# Fitting a nanobody to the helices of TrfB

The surface this nanobody covers on TrfB, a transcriptional repressor domain from Pseudomonas aeruginosa, draws on both ends of the target's chain. It is largely helical, with hydrophobic side chains set among charged ones.

Target: MTEEQFSALAELMRLRGGPGQDAARLVLVNGLKPTEAARQTGITPQAVNKTLSSCRRGIELAKRVFT

Starting nanobody: QVQLQESGGGLVEAGGSLRLSCLGSGLTFSTLAMGWFRQAPGKEREFVASISSSGSRTNYADSVKGRFTISRDNAKNTVYLQMSSLKPEDTAVYYCAGARGGIPSVWGQGTQVTVSS

Co-folded model of the target and the binder:
Amino acid sequence: MTEEQFSALAELMRLRGGPGQDAARLVLVNGLKPTEAARQTGITPQAVNKTLSSCRRGIELAKRVFT
Amino acid sequence: QVQLQESGGGLVEAGGSLRLSCLGSGLTFSTLAMGWFRQAPGKEREFVASISSSGSRTNYADSVKGRFTISRDNAKNTVYLQMSSLKPEDTAVYYCAGARGGIPSVWGQGTQVTVSS
Repeated sequence: MTEEQFSALAELMRLRGGPGQDAARLVLVNGLKPTEAARQTGITPQAVNKTLSSCRRGIELAKRVFT
Repeated sequence: QVQLQESGGGLVEAGGSLRLSCLGSGLTFSTLAMGWFRQAPGKEREFVASISSSGSRTNYADSVKGRFTISRDNAKNTVYLQMSSLKPEDTAVYYCAGARGGIPSVWGQGTQVTVSS
């Protein structure tokens, strides 16, 4: 996805910043693997996957409501 | 890049009507699916209504069906939300959004709607 789409998704989901959001951006915008995003941001791969799951749920909601 | 600006918010009595406008700037407004969301204090931003890029398809949250109508005028780069039979629970900041491929890519700054009892 684009940086603009990630920023808009973060607004919809009320993400508050921090290393979890940074890791999700590295994966979704920049195409890094979750384990590498975890390493670069200093959090666990499990924390990265938790934020990614939240992002995926937000994407699924958005796709249902936009026609 | 599209930028969005909402207008038309204000204070209205319960049972009243209000029309919101969302003015887009930029060359690609007519390619976006558009939507309205709202956010009350302490609550998550919730879906209200959406309209396809051509205007041929619309979708509404159950809580607003029959009371709100979304429309668009692509020649004027504008999306509207006609609100009627307003209730105190409709009080929120209303945000306009544009989406590509079902994914939001731009939000407006919001307009406050306050419905007094």

The structures here are modeled, so read every change in binding as a prediction rather than a measurement. Numbering runs sequentially along each chain, not by an antibody scheme. Mutations are always in the nanobody, and the residues they touch are the target's. Each mutant is built on, and compared with, the running best, initially the starting nanobody.

## S50G + G102S

S50, in CDR2, hydrogen-bonds to the target's V65 backbone and rests against F66. G102, in CDR3, shares a backbone hydrogen bond with K63. Computed binding goes down, and no reliable pose emerges. Losing the serine hydroxyl or the glycine's flexibility could be responsible.

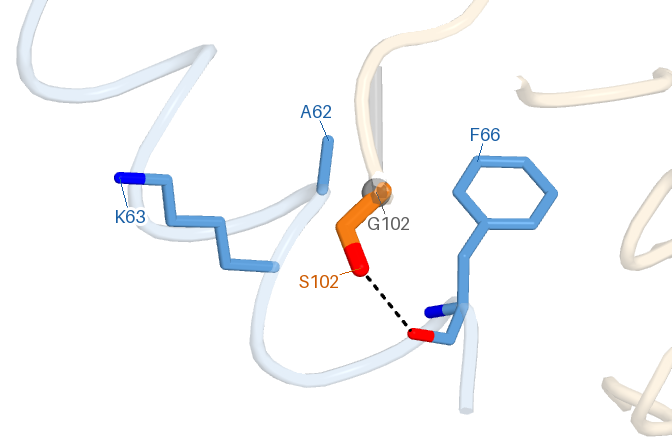
G102S near target A62, K63 and F66, with old side chains gray, new ones orange and target residues blue. Throughout, dashed lines are the polar contacts of just the one model drawn; the text goes by what most predictions agree on, which may be fewer bonds.

## A99L + G101H

In CDR3, A99 sits against target F66, while G101 grazes K63. The pair is expected to reduce affinity sharply. The model cannot place this mutant with confidence; perhaps leucine overfills the space beside F66.

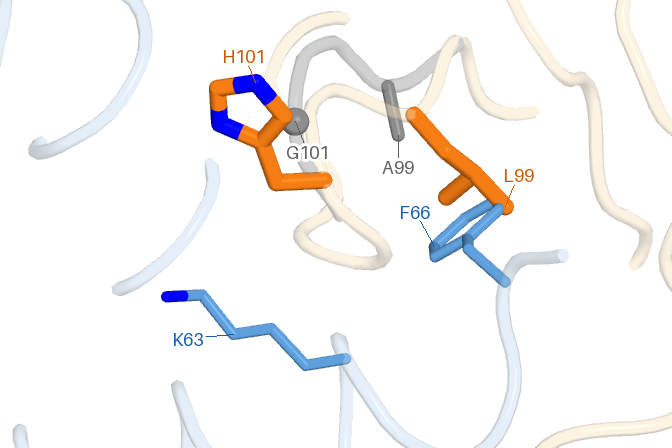
A99L and G101H overlaid on the earlier pose, with target K63 and F66.

## M34I + P104K

M34, in CDR1, only brushes target F66, and CDR3's P104 leans on A62. Computed binding drops steeply, leaving no dependable pose. Proline restrains a loop, so replacing it may loosen CDR3.

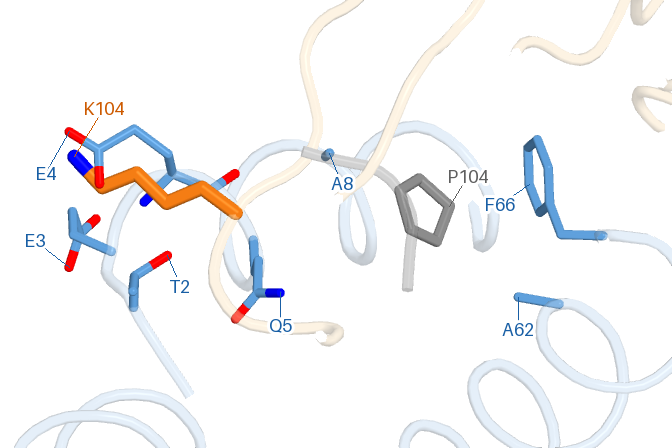
P104K overlaid on the earlier pose, with target Q5, A8, A62 and F66.

## N59K + G101R

N59, in CDR2, hydrogen-bonds to the target's V65 backbone, and G101 skims K63. Computed binding goes up, making this the running best. K59 lies along V65 and bonds to the backbone of R64 and T67, while R101 still hardly touches K63. Lysine's reach probably helps, since its amine suits the free carbonyls at a helix's end, though neither mutation is tested alone.

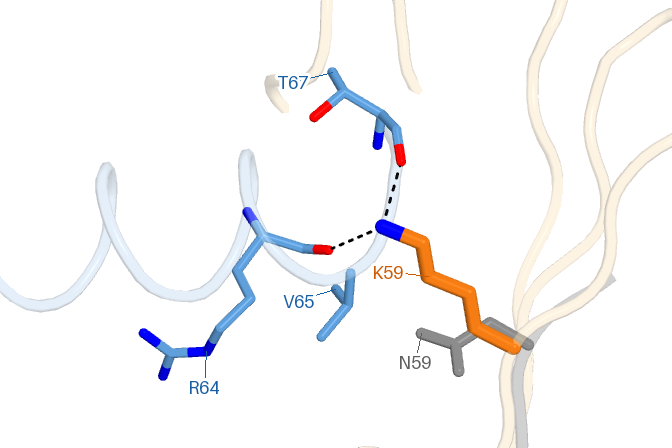
N59K with target R64, V65 and T67.

## R57S + K59Y

In CDR2, R57 barely meets target T67, while K59 holds its two hydrogen bonds to the target backbone. This mutant is expected to reduce affinity greatly. Y59 keeps the V65 contact but makes neither bond, a plausible cause. The nanobody's R100 also loses its bond to Q5, and P104 its contact with F66.

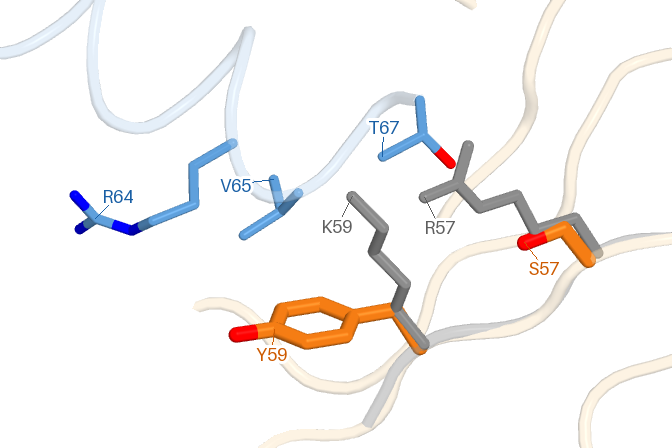
R57S and K59Y with target R64, V65 and T67.

## I103F + S105Y

CDR3's I103 touches target Q5 and K63; S105 lightly brushes E4, Q5 and A8. Computed binding falls a long way. Yet F103 meets M1, Q5, L9 and I59, and Y105 settles against E4 and Q5. The K63 contact and R100's bond to Q5 disappear, so the added bulk may shift the loop.

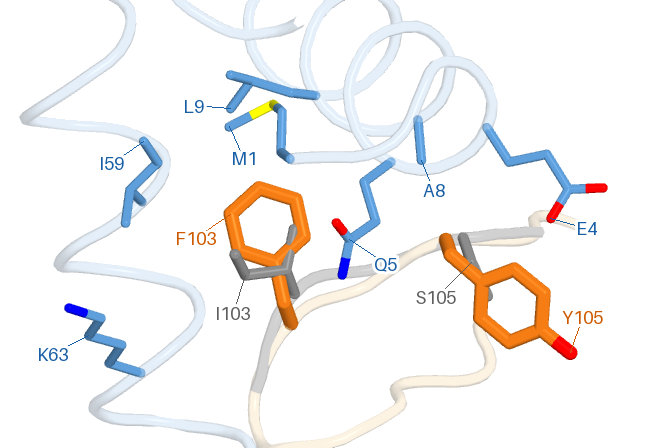
I103F and S105Y with target M1, E4, Q5, L9 and I59.

## R100K + P104E

R100's backbone hydrogen-bonds to target Q5, and P104 nestles against A62 and F66. The changes are expected to reduce affinity severely, and the pose becomes uncertain. Lysine preserves the charge at 100, so suspicion falls on placing glutamate in proline's nonpolar spot.

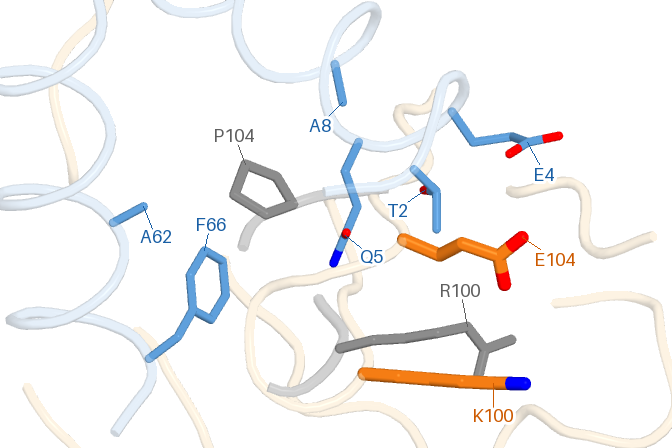
R100K and P104E overlaid on the earlier pose, with target Q5, A62 and F66.

## R100N + I103V

R100 bonds to target Q5, which I103 touches along with K63. Computed binding goes down. N100 loses the bond, and the smaller V103 reaches only Q5, likely loosening CDR3's hold. In CDR2, S52 and R57 pick up T67 as K59 lets go of it.

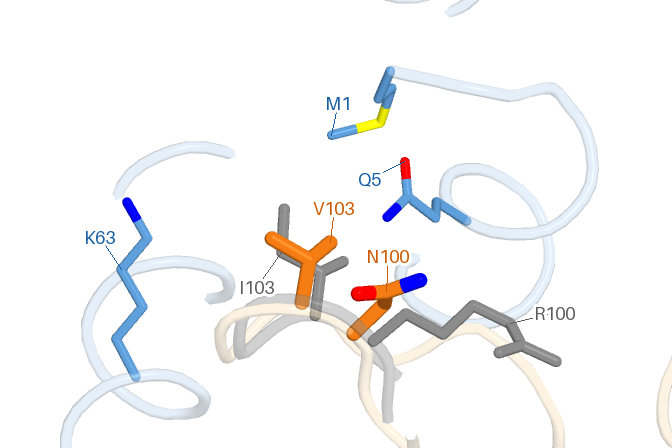
R100N and I103V with target M1, Q5 and K63.

## S50I + I103L

S50 bonds to the target's V65 backbone, and I103 lies against Q5 and K63. Together, the mutations are expected to reduce affinity considerably. No convincing pose results, possibly because isoleucine at 50 adds bulk and cannot make serine's hydrogen bond.

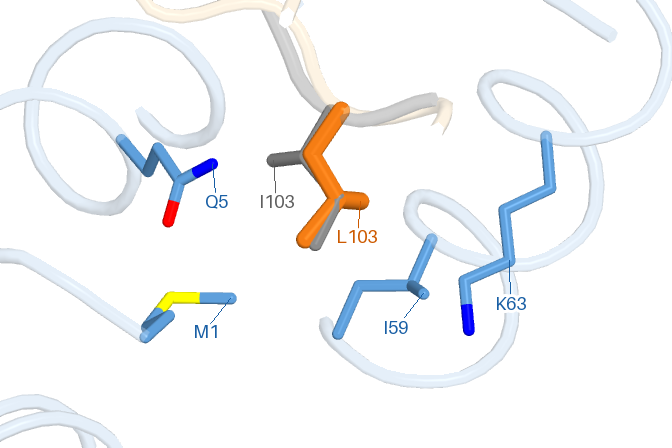
I103L with target M1, Q5, I59 and K63.

## G102N + I103L

G102 pairs backbone to backbone with target K63, and I103 contacts K63 and Q5. This combination is expected to enhance affinity and becomes the running best. N102 rests on K63 without that bond, L103 reaches M1, Q5 and I59, and P104 trades A62 for A8. Leucine's shape may suit this partly hydrophobic patch. Its presence here also points to S50I as the previous mutant's problem.

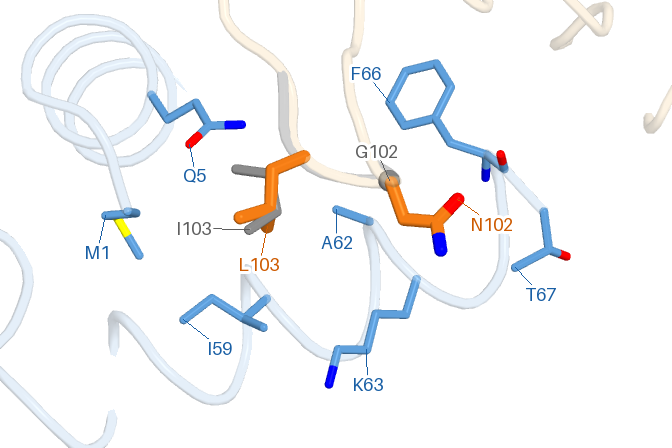
G102N and I103L with target M1, Q5, I59 and K63.

## A97G + R100Y

A97, at CDR3's base, grazes target F66, while R100 bonds to Q5. Computed binding is essentially unchanged, so the running best stays. G97 makes no steady contact, and Y100 keeps the bond, which uses its backbone. N102 gains T67, perhaps offsetting the loss of P104's F66 contact and framework R45's salt bridge to E11.

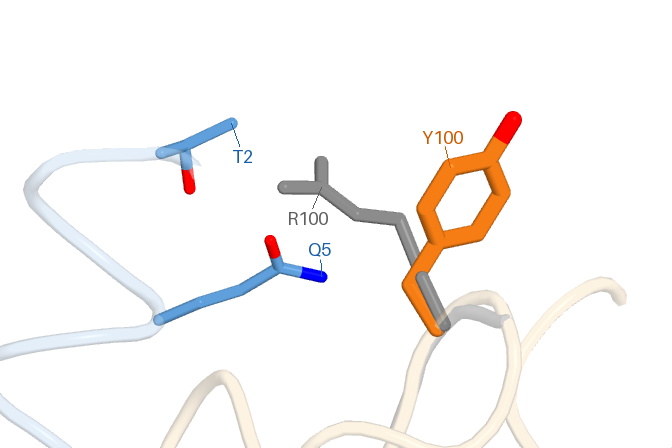
R100Y with target T2 and Q5.

## G35D + S105N

G35, in CDR1, just skims target F66, as S105 does E4, Q5 and A8. Computed binding plunges, with no trustworthy pose. Aspartate may bury a charge beside the target's aromatic ring.

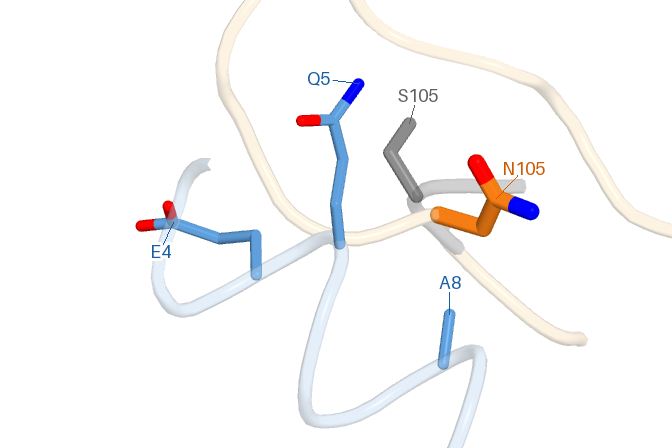
S105N overlaid on the earlier pose, with target E4, Q5 and A8.

## G35Y + N102D

G35 lies at the edge of target F66, and N102 rests on K63. These mutations are expected to reduce affinity drastically. The model finds no settled arrangement, although aspartate could in principle pair with K63. Position 35 may simply lack room for a side chain.

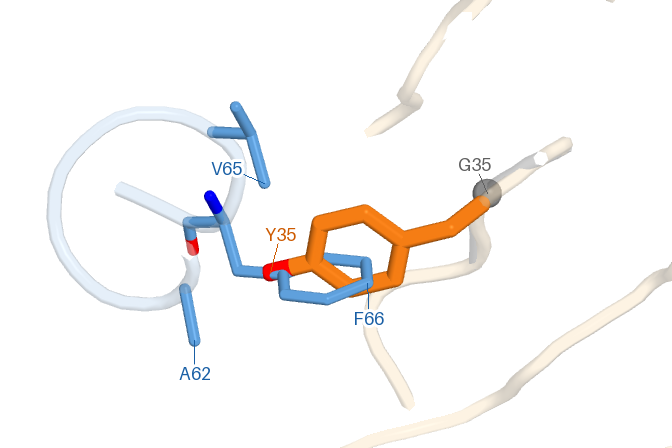
G35Y overlaid on the earlier pose, with target A62, V65 and F66.

## K59A + L103I

K59 bonds to the target's R64 backbone and lies along V65; L103 covers M1, Q5 and I59. Down goes computed binding, by a wide margin. A59 scarcely reaches V65, I103 retains only Q5, and P104 swaps A8 for A62. Weakening two separate footholds probably explains the fall.

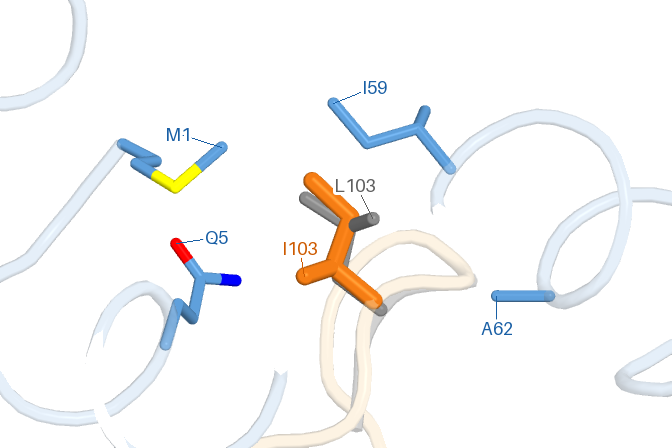
L103I with target M1, Q5, I59 and A62.

## S50D + L103D

S50 engages target V65 and F66, while L103 touches M1, Q5 and I59. The aspartates are expected to reduce affinity heavily, and the pose is unresolved. Both likely bring charge against nonpolar surface, where shedding water is costly.

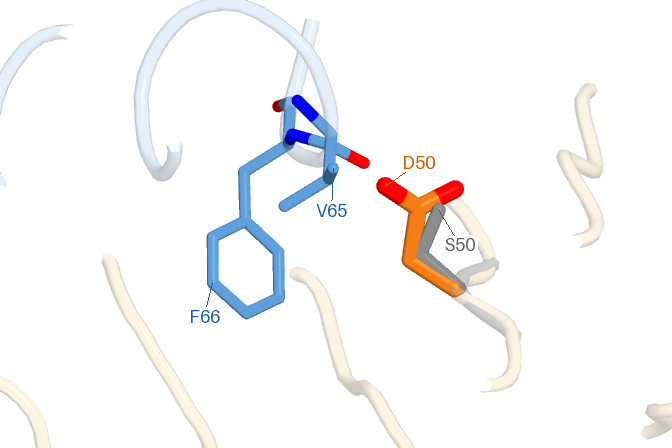
S50D overlaid on the earlier pose, with target V65 and F66.

## A33D + S50R

A33, in CDR1, brushes target F66, and S50 contacts both F66 and the V65 backbone. Computed binding goes far down. D33 remains marginal, while R50 preserves serine's contacts and adds a bond to T67's backbone. However, K59 slips off V65 and L103 off M1, so accommodating arginine may disturb the wider fit.

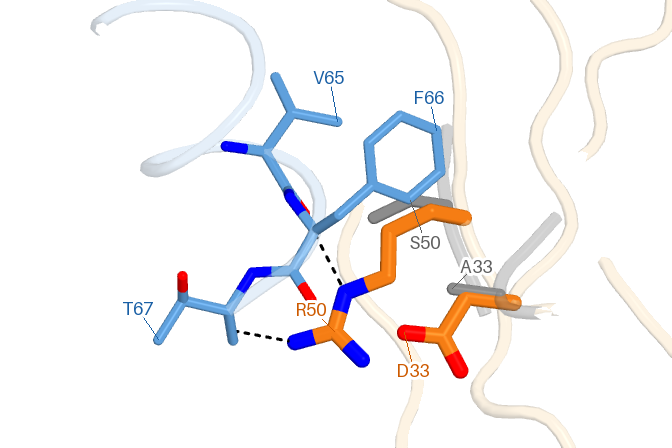
A33D and S50R with target V65, F66 and T67.

## G35L + S50F

G35 and S50 both border target F66, with S50 also bonding to V65. The pair is expected to reduce affinity substantially. No credible pose appears, suggesting that even hydrophobic side chains can crowd F66.

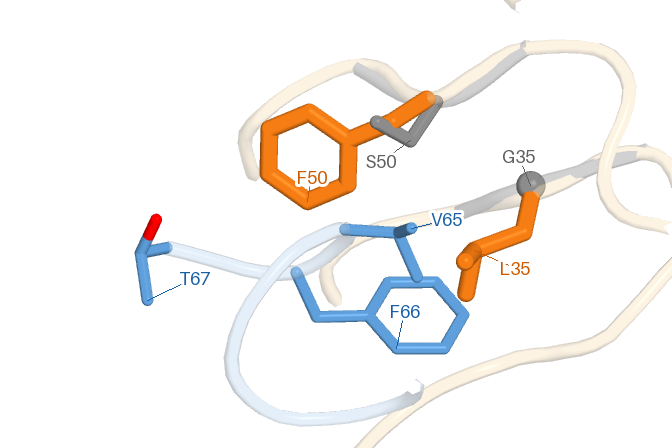
G35L and S50F overlaid on the earlier pose, with target V65, F66 and T67.

## N102F + S105Y

N102 leans on target K63, and S105 faintly touches E4, Q5 and A8. Computed binding goes up, and both mutations join the running best. F102 spreads across A62, K63, F66 and T67, and Y105 lies against E4 and Q5, though P104 loses A8. The rings probably cover surface that smaller residues leave exposed. S105Y's earlier failure may therefore reflect its partner, I103F.

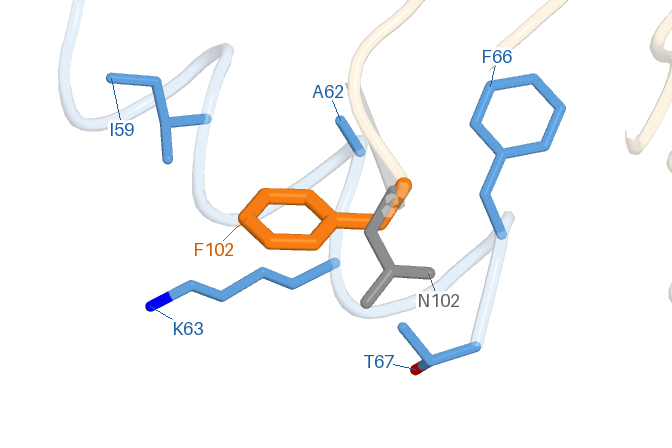
N102F with target A62, K63, F66 and T67.

## What TrfB wants from a binder

The best design overall carries N59K + G101R + G102F + I103L + S105Y. Its predicted binding is far better than the starting nanobody's, with moderate confidence in the interface.

Final nanobody: QVQLQESGGGLVEAGGSLRLSCLGSGLTFSTLAMGWFRQAPGKEREFVASISSSGSRTKYADSVKGRFTISRDNAKNTVYLQMSSLKPEDTAVYYCAGARRFLPYVWGQGTQVTVSS

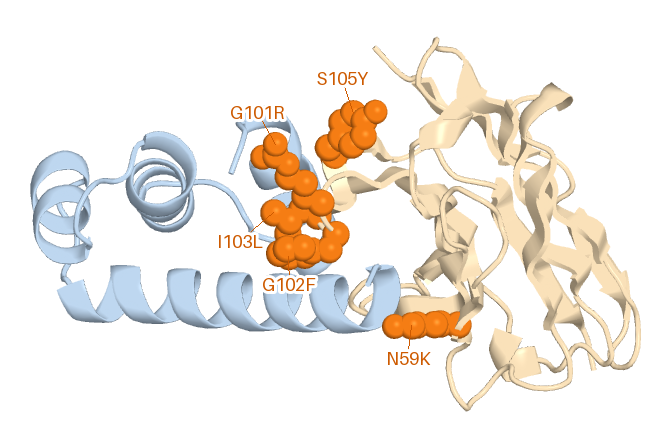
The final complex, with the target pale blue, the nanobody pale orange and changed side chains as orange spheres.

The predictions favor a close, mostly nonpolar fit around target F66, supplied by the nanobody's A33, F37, S50, A99, F102 and P104. They favor lysine at 59 to reach the target's R64 and T67 backbone, leucine at 103 for M1, Q5 and I59, and aromatic rings at 102 and 105. The framework contributes too: F47 covers V65, W107 meets A8, E11 and L12, and R45 pairs with E11.

They also favor keeping glycine at 35, serine at 50 and proline at 104, and avoiding bulk at 99 or buried charges near F66. Since mutations come in pairs, these single-position preferences remain inferences.